# Design review: a minibinder against a DUF3887 domain-containing protein

The target is a DUF3887 domain-containing protein from Bacillaceae, and the sequence used may cover just one domain.

Target sequence: MLLLLLSACGGTKVDEETSEKMIQQAEGVVQLLNDQQYEELVETFDSTLKKELTEERLKEIEPILEESGDLEKFEKSSVEEKDGHYIVVLVAKHANDQRIFTVTINKSNQVSGLFVK

Starting design: SRFRRRLEEVLEEIRDYLREQGRPEQADRIVDFYRAILERHGPEPGEIIYLFPAPDGAALTIRRDPDDPDAVIVEFRDNPDAPEPDIVRRVR

Co-folded model of the target and the binder:
Amino acid sequence: MLLLLLSACGGTKVDEETSEKMIQQAEGVVQLLNDQQYEELVETFDSTLKKELTEERLKEIEPILEESGDLEKFEKSSVEEKDGHYIVVLVAKHANDQRIFTVTINKSNQVSGLFVK
Amino acid sequence: SRFRRRLEEVLEEIRDYLREQGRPEQADRIVDFYRAILERHGPEPGEIIYLFPAPDGAALTIRRDPDDPDAVIVEFRDNPDAPEPDIVRRVR
Repeated sequence: MLLLLLSACGGTKVDEETSEKMIQQAEGVVQLLNDQQYEELVETFDSTLKKELTEERLKEIEPILEESGDLEKFEKSSVEEKDGHYIVVLVAKHANDQRIFTVTINKSNQVSGLFVK
Repeated sequence: SRFRRRLEEVLEEIRDYLREQGRPEQADRIVDFYRAILERHGPEPGEIIYLFPAPDGAALTIRRDPDDPDAVIVEFRDNPDAPEPDIVRRVR
């Protein structure tokens, strides 16, 4: 009898060592974003993301991110892999609110996508 | 939600577009990748979302509409270097 994969429609589980590395990288990315270090942040991006998520675009979201206050800690994290990308979800505690950041990272360790909730 | 349903409709337009270009397998892979992310981390209206890339080098961006905080602008480029997107949709 073939085992049915009952995984969600999303990604695949990642081993612990790789998960820890991807989480650390994603946390660093979020810290750069919240510290408004946009030049350094953009250098972590792949070439496609650099063209779309420029420093100018990042400055547009500053007021919204600032409403949450300072980043205090990361409370939860998860890592999945889908179609050659690691998908890292970080639940972050800010002074005034909780934020959920999703960072996608390609196999060359470049950030390929960034979501903020 | 209505907002999420409209996003799904845009994803289906992207799938249809790529199929019309003769790329049915890539169309499914690209759209299923974006759907998987949006299902797990899906936006509410007005949330900040930048979503890139596709497994085959395409690009999808979802950003706030600068003129409407309850809307997003979705742009798809099969070639990320193209000066114009292949699909542009405003979603409320």

The 92-residue binder rests its second helix on the target's strands, with Phe33, Ala36 and Ile37 against the target's Lys82 to Ile87 stretch. The binder's first strand runs between the two ends of the site: Ile49 meets target Phe115, while Tyr50 and Phe52 reach target Leu49, Glu52 and Leu53 on the helical side. Binder Arg40, Arg77 and Asp81 form salt bridges with target Glu80, Glu52 and Lys51, respectively.

Every structure and effect on binding described here is a computed estimate, and none has been measured. Each round is compared with the parent sequence, meaning the best design up to that point.

## The first strand and its surroundings

Round 1 makes Phe52Met in the binder's first strand, where the ring lies against target Leu49 and Glu52. The predicted verdict is inconsequential, and the parent sequence stays. Methionine contacts target Phe115 instead, and binder Ile48 picks up target Val116, so one set of nonpolar contacts seems to be traded for another.

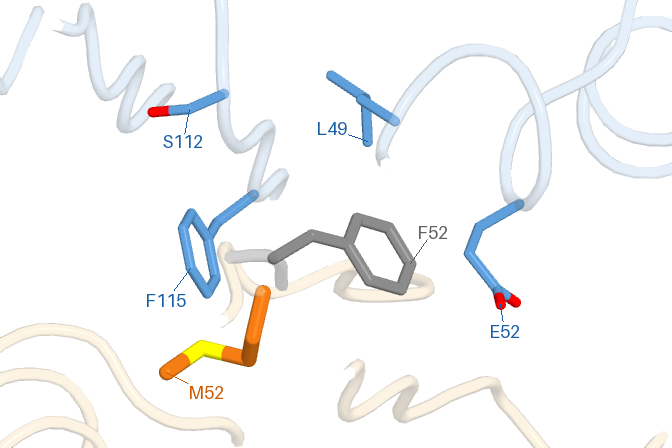
Phe52Met, with the old side chain in gray, the new one in orange, and target Leu49, Glu52, Ser112 and Phe115 in blue. Throughout, dashed lines are the polar contacts of just the one model drawn; only those that persist from model to model count as bonds in the text.

Round 2 makes Pro55Phe further along that strand, where proline touches target Asp83. The substitution raises predicted affinity and joins the parent sequence. Phenylalanine keeps the Asp83 contact and adds target His85, probably because its larger ring covers surface that proline cannot reach.

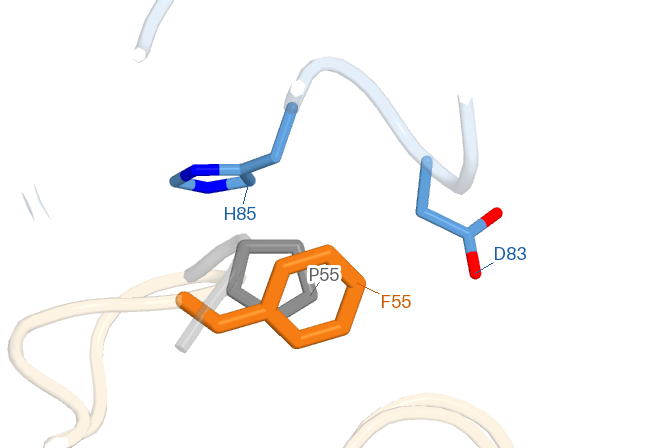
Pro55Phe beside target Asp83 and His85.

Round 3 makes Arg64Val in the binder's second strand, where arginine only grazes target Ile64. There is reason to expect neither stronger nor weaker binding, and the parent sequence is kept. Valine finds no lasting partner, although binder Pro80 gains contact with target Thr48. The arginine apparently contributes little.

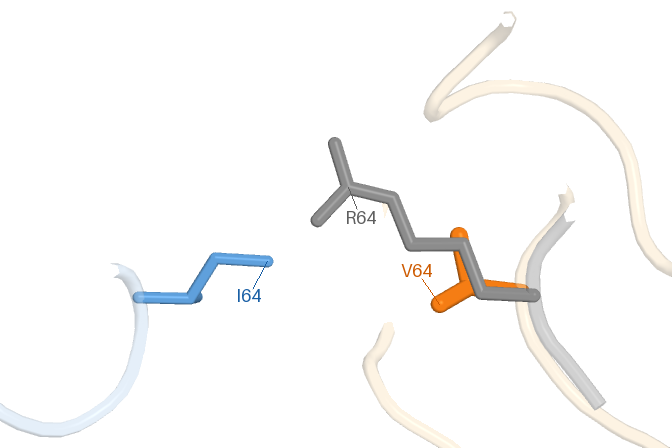
Arg64Val near target Ile64.

Round 4 makes Phe33Asp in the second helix, replacing a ring that rests on target Lys82, Asp83 and His85. With this substitution, the binder is expected to bind less tightly, so Phe33 stays. Aspartate forms a salt bridge with Lys82 but also sits near the like-charged Asp83, and binder Ala36, Ile37 and Phe55 each lose a contact. One ion pair seems a poor exchange for a ring that supports the whole patch.

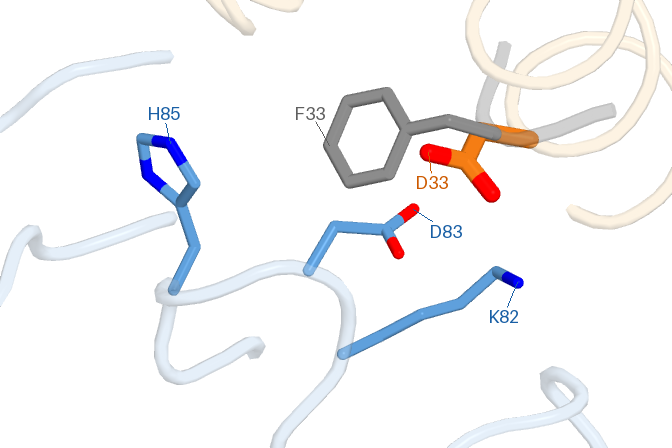
Phe33Asp with target Lys82, Asp83 and His85.

## Along the target's Leu114 to Lys117 strand and near Ile64

Round 5 makes Tyr50Leu in the first strand. In the current parent sequence, tyrosine only brushes target Leu114, Phe115 and Val116. The computed verdict is little change, and the substitution is set aside. Leucine settles against target Leu53, while binder Pro80 and Asp81 gain contacts with target Thr48 and Lys51. The aromatic ring appears dispensable.

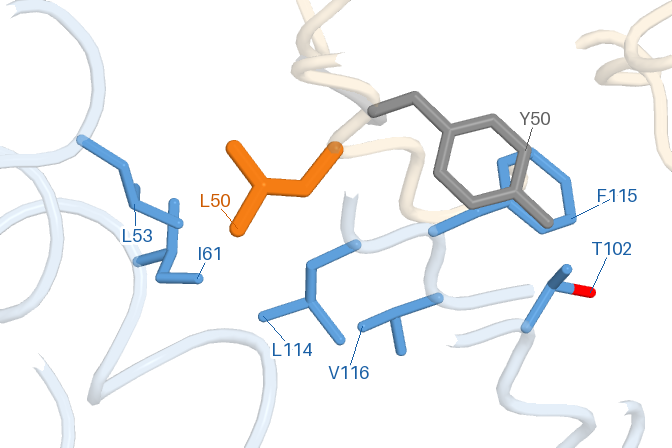
Tyr50Leu among target Leu53, Ile61, Leu114, Phe115 and Val116.

Round 6 makes Arg64Leu, again replacing the arginine that skims target Ile64. Predicted affinity is essentially unchanged, as is the parent sequence. Leucine makes the same marginal contact, presumably too little for its hydrophobicity to matter.

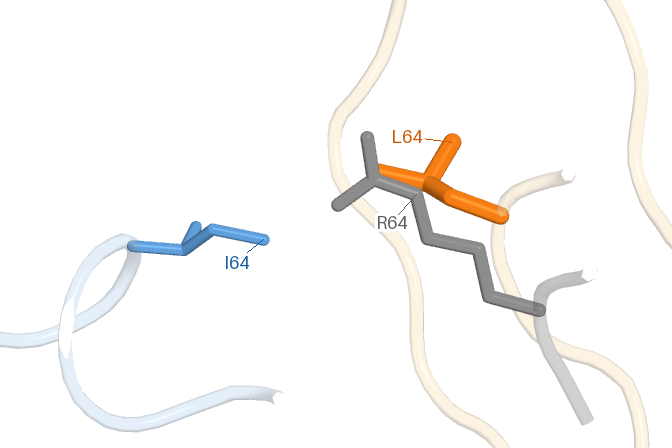
Arg64Leu near target Ile64.

Round 7 combines His41Arg and Tyr50Phe. His41, in the loop after the second helix, lies on target Val89 and Thr102, while Tyr50 grazes target residues 114 to 116. There is reason to expect weaker binding, and neither substitution is kept. Arginine adds contacts with target Ile100 and Phe115 and hydrogen bonds to Thr102 and the Ile100 backbone. Phe50 meets target Phe115 and binder Ile49 gains target Ile61, while binder Ile37 loses target Ile87. These mostly richer contacts do not explain the decline, and neither substitution can be singled out.

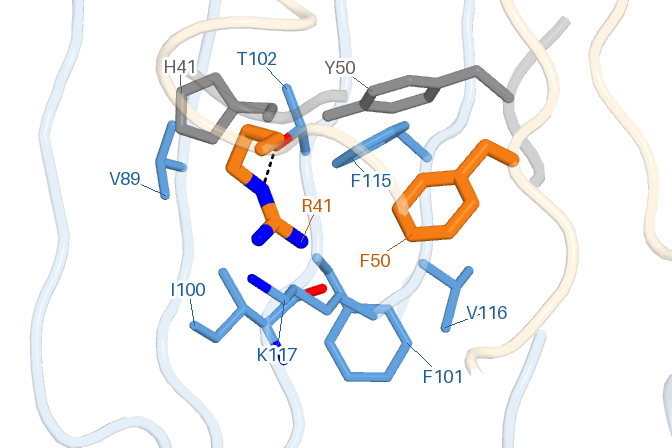
His41Arg and Tyr50Phe with target Val89, Ile100, Thr102 and Phe115.

Round 8 makes Tyr50Lys, replacing the tyrosine that lies loosely along target residues 114 to 116. With lysine, the binder is expected to bind less tightly, and the parent sequence stands. The complex cannot be modelled reliably, so the new contacts are unknown. A charge may be costly beside these nonpolar residues.

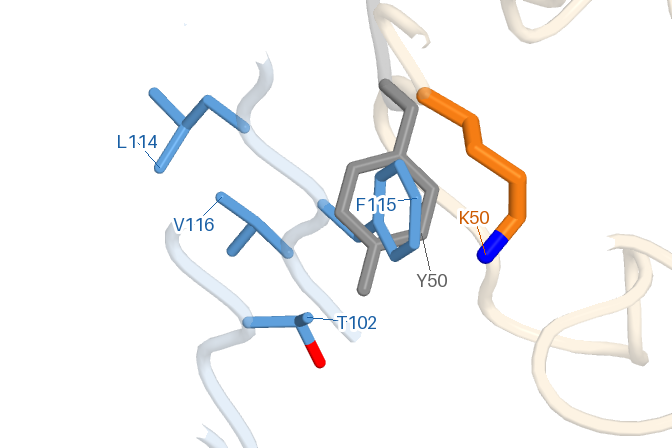
Tyr50Lys near target Thr102, Leu114, Phe115 and Val116.

Round 9 makes Arg64Lys at the glancing contact with target Ile64. The predicted verdict is neutral, and arginine stays. Lysine also just brushes Ile64. With valine, leucine and lysine all equivalent to arginine, this binder position looks peripheral.

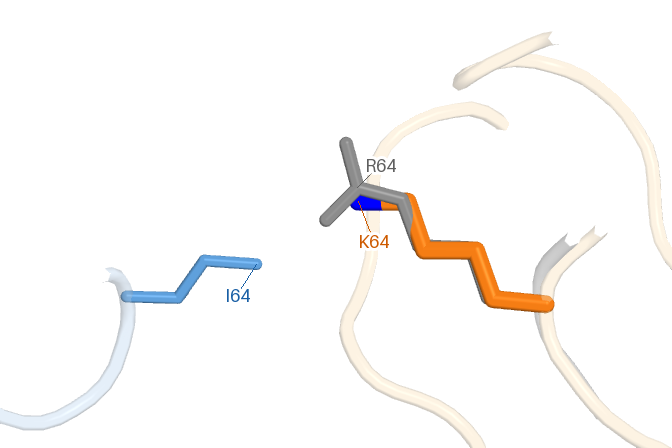
Arg64Lys near target Ile64.

## The first strand and the target's helices

Round 10 pairs Asp32Glu with Tyr50Arg. Asp32, in the second helix, scarcely reaches target Lys82, and Tyr50 skims target residues 114 to 116. The pair lowers predicted affinity sharply and is dropped. No dependable binding arrangement emerges. A penalty for charge at position 50 would agree with the lysine result, but Glu32 may share responsibility.

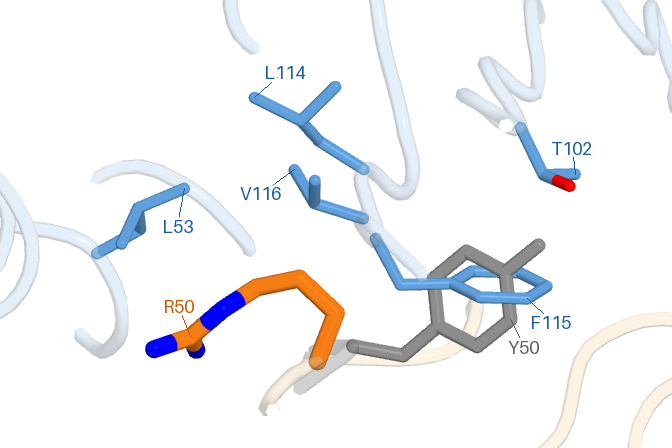
Tyr50Arg with target Leu53, Thr102, Leu114, Phe115 and Val116.

Round 11 pairs Tyr50Phe with Leu51Arg. Beside the loosely engaged Tyr50, binder Leu51 sits against target Leu49, Glu52 and Leu53. There is reason to expect much weaker binding, so the parent sequence is retained. The binder's placement is again uncertain. Arginine probably suits a leucine-lined site poorly, though neither substitution is tested alone.

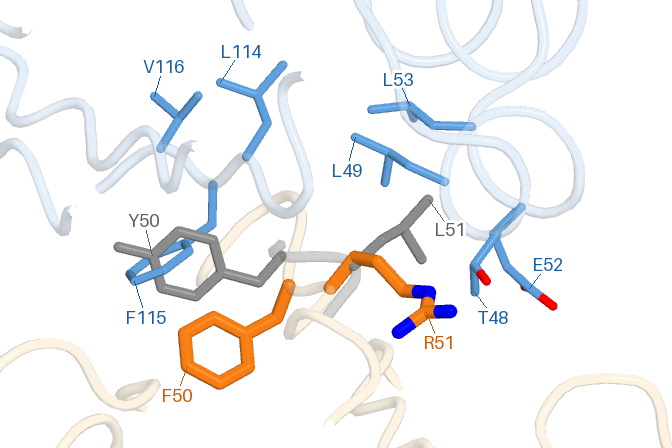
Tyr50Phe and Leu51Arg with target Leu49, Glu52, Leu53 and Phe115.

Round 12 pairs Tyr50Leu with Phe52Val. In the parent sequence both rings are only lightly engaged, Tyr50 with target residues 114 to 116 and Phe52 with target Ser112. With the pair, the binder is expected to bind more tightly, and both substitutions carry forward. Leu50 now contacts target Leu53 and Ile61, and Val52 contacts target Leu49 and Leu53. Binder Ile49 gains target Ile61 and Ile64 as binder Ile48 loses the latter.

The backbone also engages, with hydrogen bonds from binder residues 49 and 50 to target Val116 and from Val52 to target Leu114. The smaller side chains plausibly let the two strands pair. Since Tyr50Leu alone is predicted to be neutral, the gain seems to need Val52, either by itself or together with Leu50.

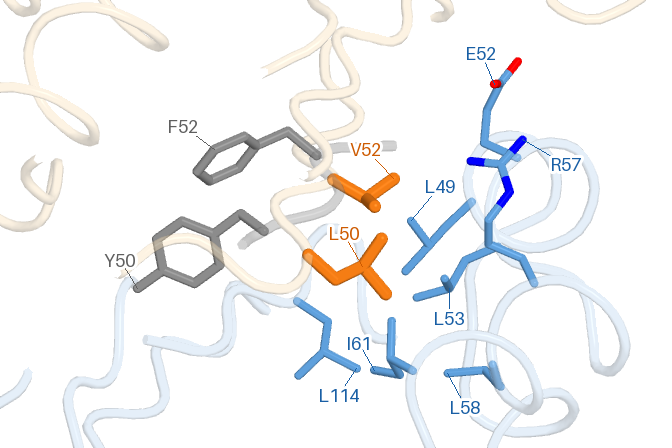
Tyr50Leu and Phe52Val with target Leu49, Leu53, Ile61 and Leu114, the old binder superimposed on the new pose.

Round 13 makes Pro80Ala in the loop after the third strand, where proline rests on target Thr48 and Lys51. The computed verdict is detrimental, and proline stays. Alanine retains only a faint contact with Thr48, and target Phe115 exchanges binder Pro53 for His41. Proline probably supplies both contact surface and loop rigidity.

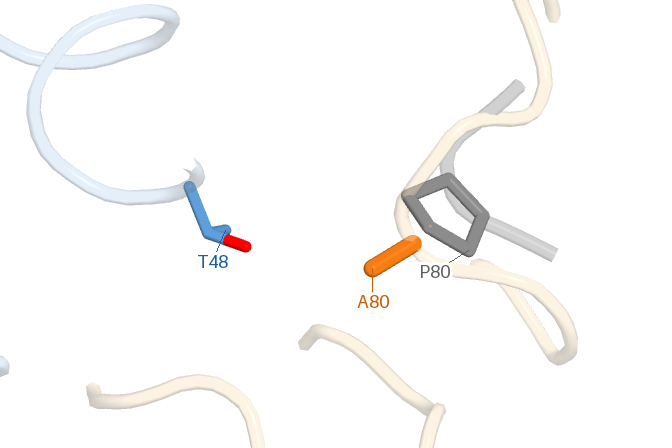
Pro80Ala beside target Thr48, the old binder superimposed on the new pose.

Round 14 makes Leu50Asp. The leucine contacts target Leu53 and Ile61, and its backbone bonds to target Val116. The substitution lowers predicted affinity and is dropped. Aspartate keeps only the Ile61 contact, and binder His41 shifts from target Val89 toward Phe101 and Thr102. A carboxylate, like the earlier positive charges, seems ill suited to these nonpolar surroundings.

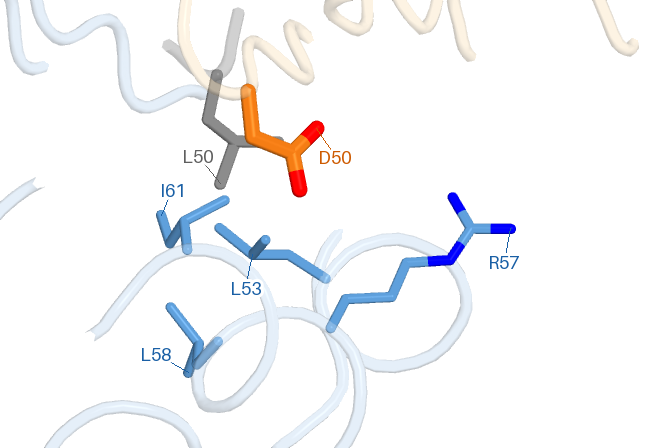
Leu50Asp with target Leu53, Arg57, Leu58 and Ile61.

## The strand pairing and its flanks

Round 15 makes Ile49Val. The isoleucine contacts target Ile61, Ile64, Arg99 and Val116, with a backbone hydrogen bond to Val116. There is reason to expect much stronger binding, and Val49 enters the parent sequence. Valine keeps all of these except Arg99. Binder His41 gains a hydrogen bond to target Thr102, and His41 and Ile48 reach target Phe115, while binder Ile37 loses Phe115 and Leu50 and Val52 lose target Leu53. One less carbon may ease a tight fit, but these exchanges do not explain so large a gain.

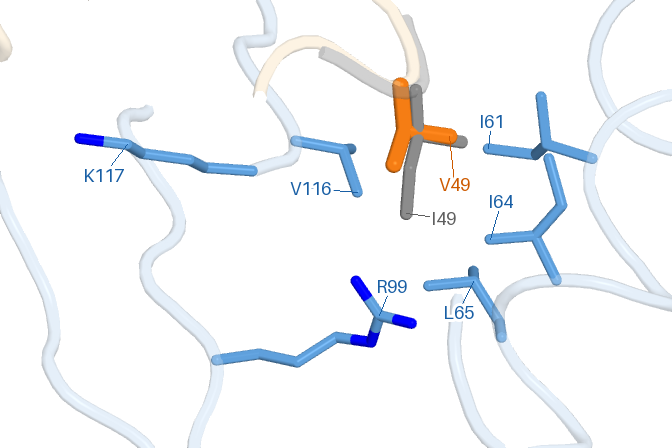
Ile49Val with target Ile61, Ile64, Arg99 and Val116.

Round 16 makes Glu47Leu in the loop before the first strand, where glutamate lies along target Lys117 and forms a salt bridge with it. With leucine, the binder is expected to bind far less tightly, so Glu47 stays. Leucine only grazes target Arg99, Val116 and Lys117, and neighboring contacts rearrange, with binder Ile48 leaving target Phe115. The lost salt bridge probably secures this end of the paired strands.

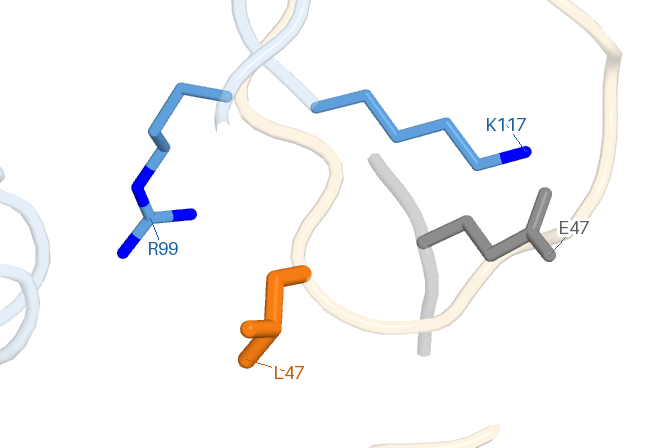
Glu47Leu near target Arg99 and Lys117.

Round 17 makes Pro53Val in the first strand, where proline hardly touches target Ser112 and Gly113. The predicted verdict is beneficial, and valine is carried forward. Its own contacts are equally faint. Binder Phe33 gains target Ile87 and Thr104 and binder Ile37 gains Thr104, while His41 loses several contacts. The benefit may be indirect, since valine favors strands and restores the backbone NH that proline lacks.

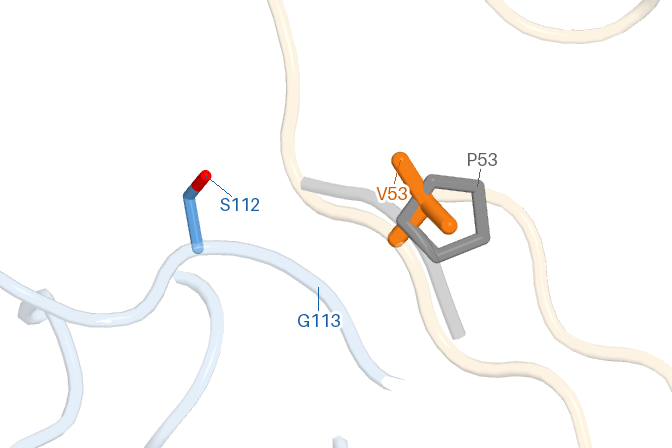
Pro53Val beside target Ser112 and Gly113.

Round 18 combines Thr61Leu and Arg63Glu in the second strand. Thr61 brushes target Glu52 and Arg57, and Arg63 sits near the like-charged Arg57. The pair leaves predicted affinity about the same and is not adopted. Leu61 contacts Arg57, and Glu63 forms a salt bridge with it but approaches target Glu60. One repulsion may simply replace another.

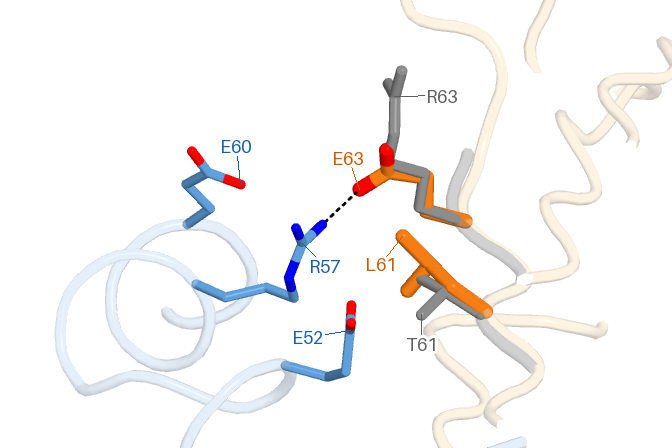
Thr61Leu and Arg63Glu with target Glu52, Arg57 and Glu60.

## What this target wants from a binder

The best design comes from round 17 and carries Ile49Val, Tyr50Leu, Phe52Val, Pro53Val and Pro55Phe. It is predicted to bind far better than the starting design, with a confidently modelled interface.

Final design: SRFRRRLEEVLEEIRDYLREQGRPEQADRIVDFYRAILERHGPEPGEIVLLVVAFDGAALTIRRDPDDPDAVIVEFRDNPDAPEPDIVRRVR

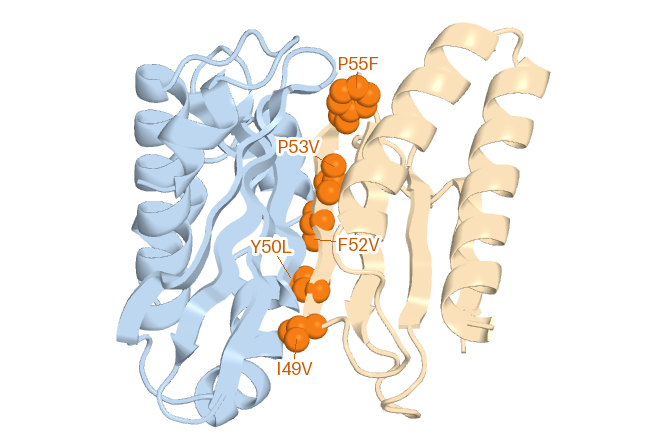
The final complex, with the target in pale blue, the binder in pale orange, and side chains that differ from the start as orange spheres.

The predictions favor a binder strand paired with the target's, through backbone hydrogen bonds from binder residues 49 and 50 to Val116, 52 to Leu114, and 54 to Ser112. Compact aliphatic side chains suit this strand: Val49 against target Ile61 and Ile64, Leu50 against Ile61, Leu51 against Phe115, Val52 against Leu49 and Leu53, and valine in place of proline at 53.

Around that core, they favor aromatic rings at binder positions 33 and 55 over target His85, glutamate at 47 opposite target Lys117, and proline at 80 against target Thr48. Binder position 64 tolerates every replacement tried.

They disfavor charge at binder position 50 and probably 51, aspartate at 33, and loss of the salt bridge at 47. Extra hydrogen bonds or ion pairs are no guarantee of better predicted binding, as the variants carrying Arg41, Asp33 and Glu63 show.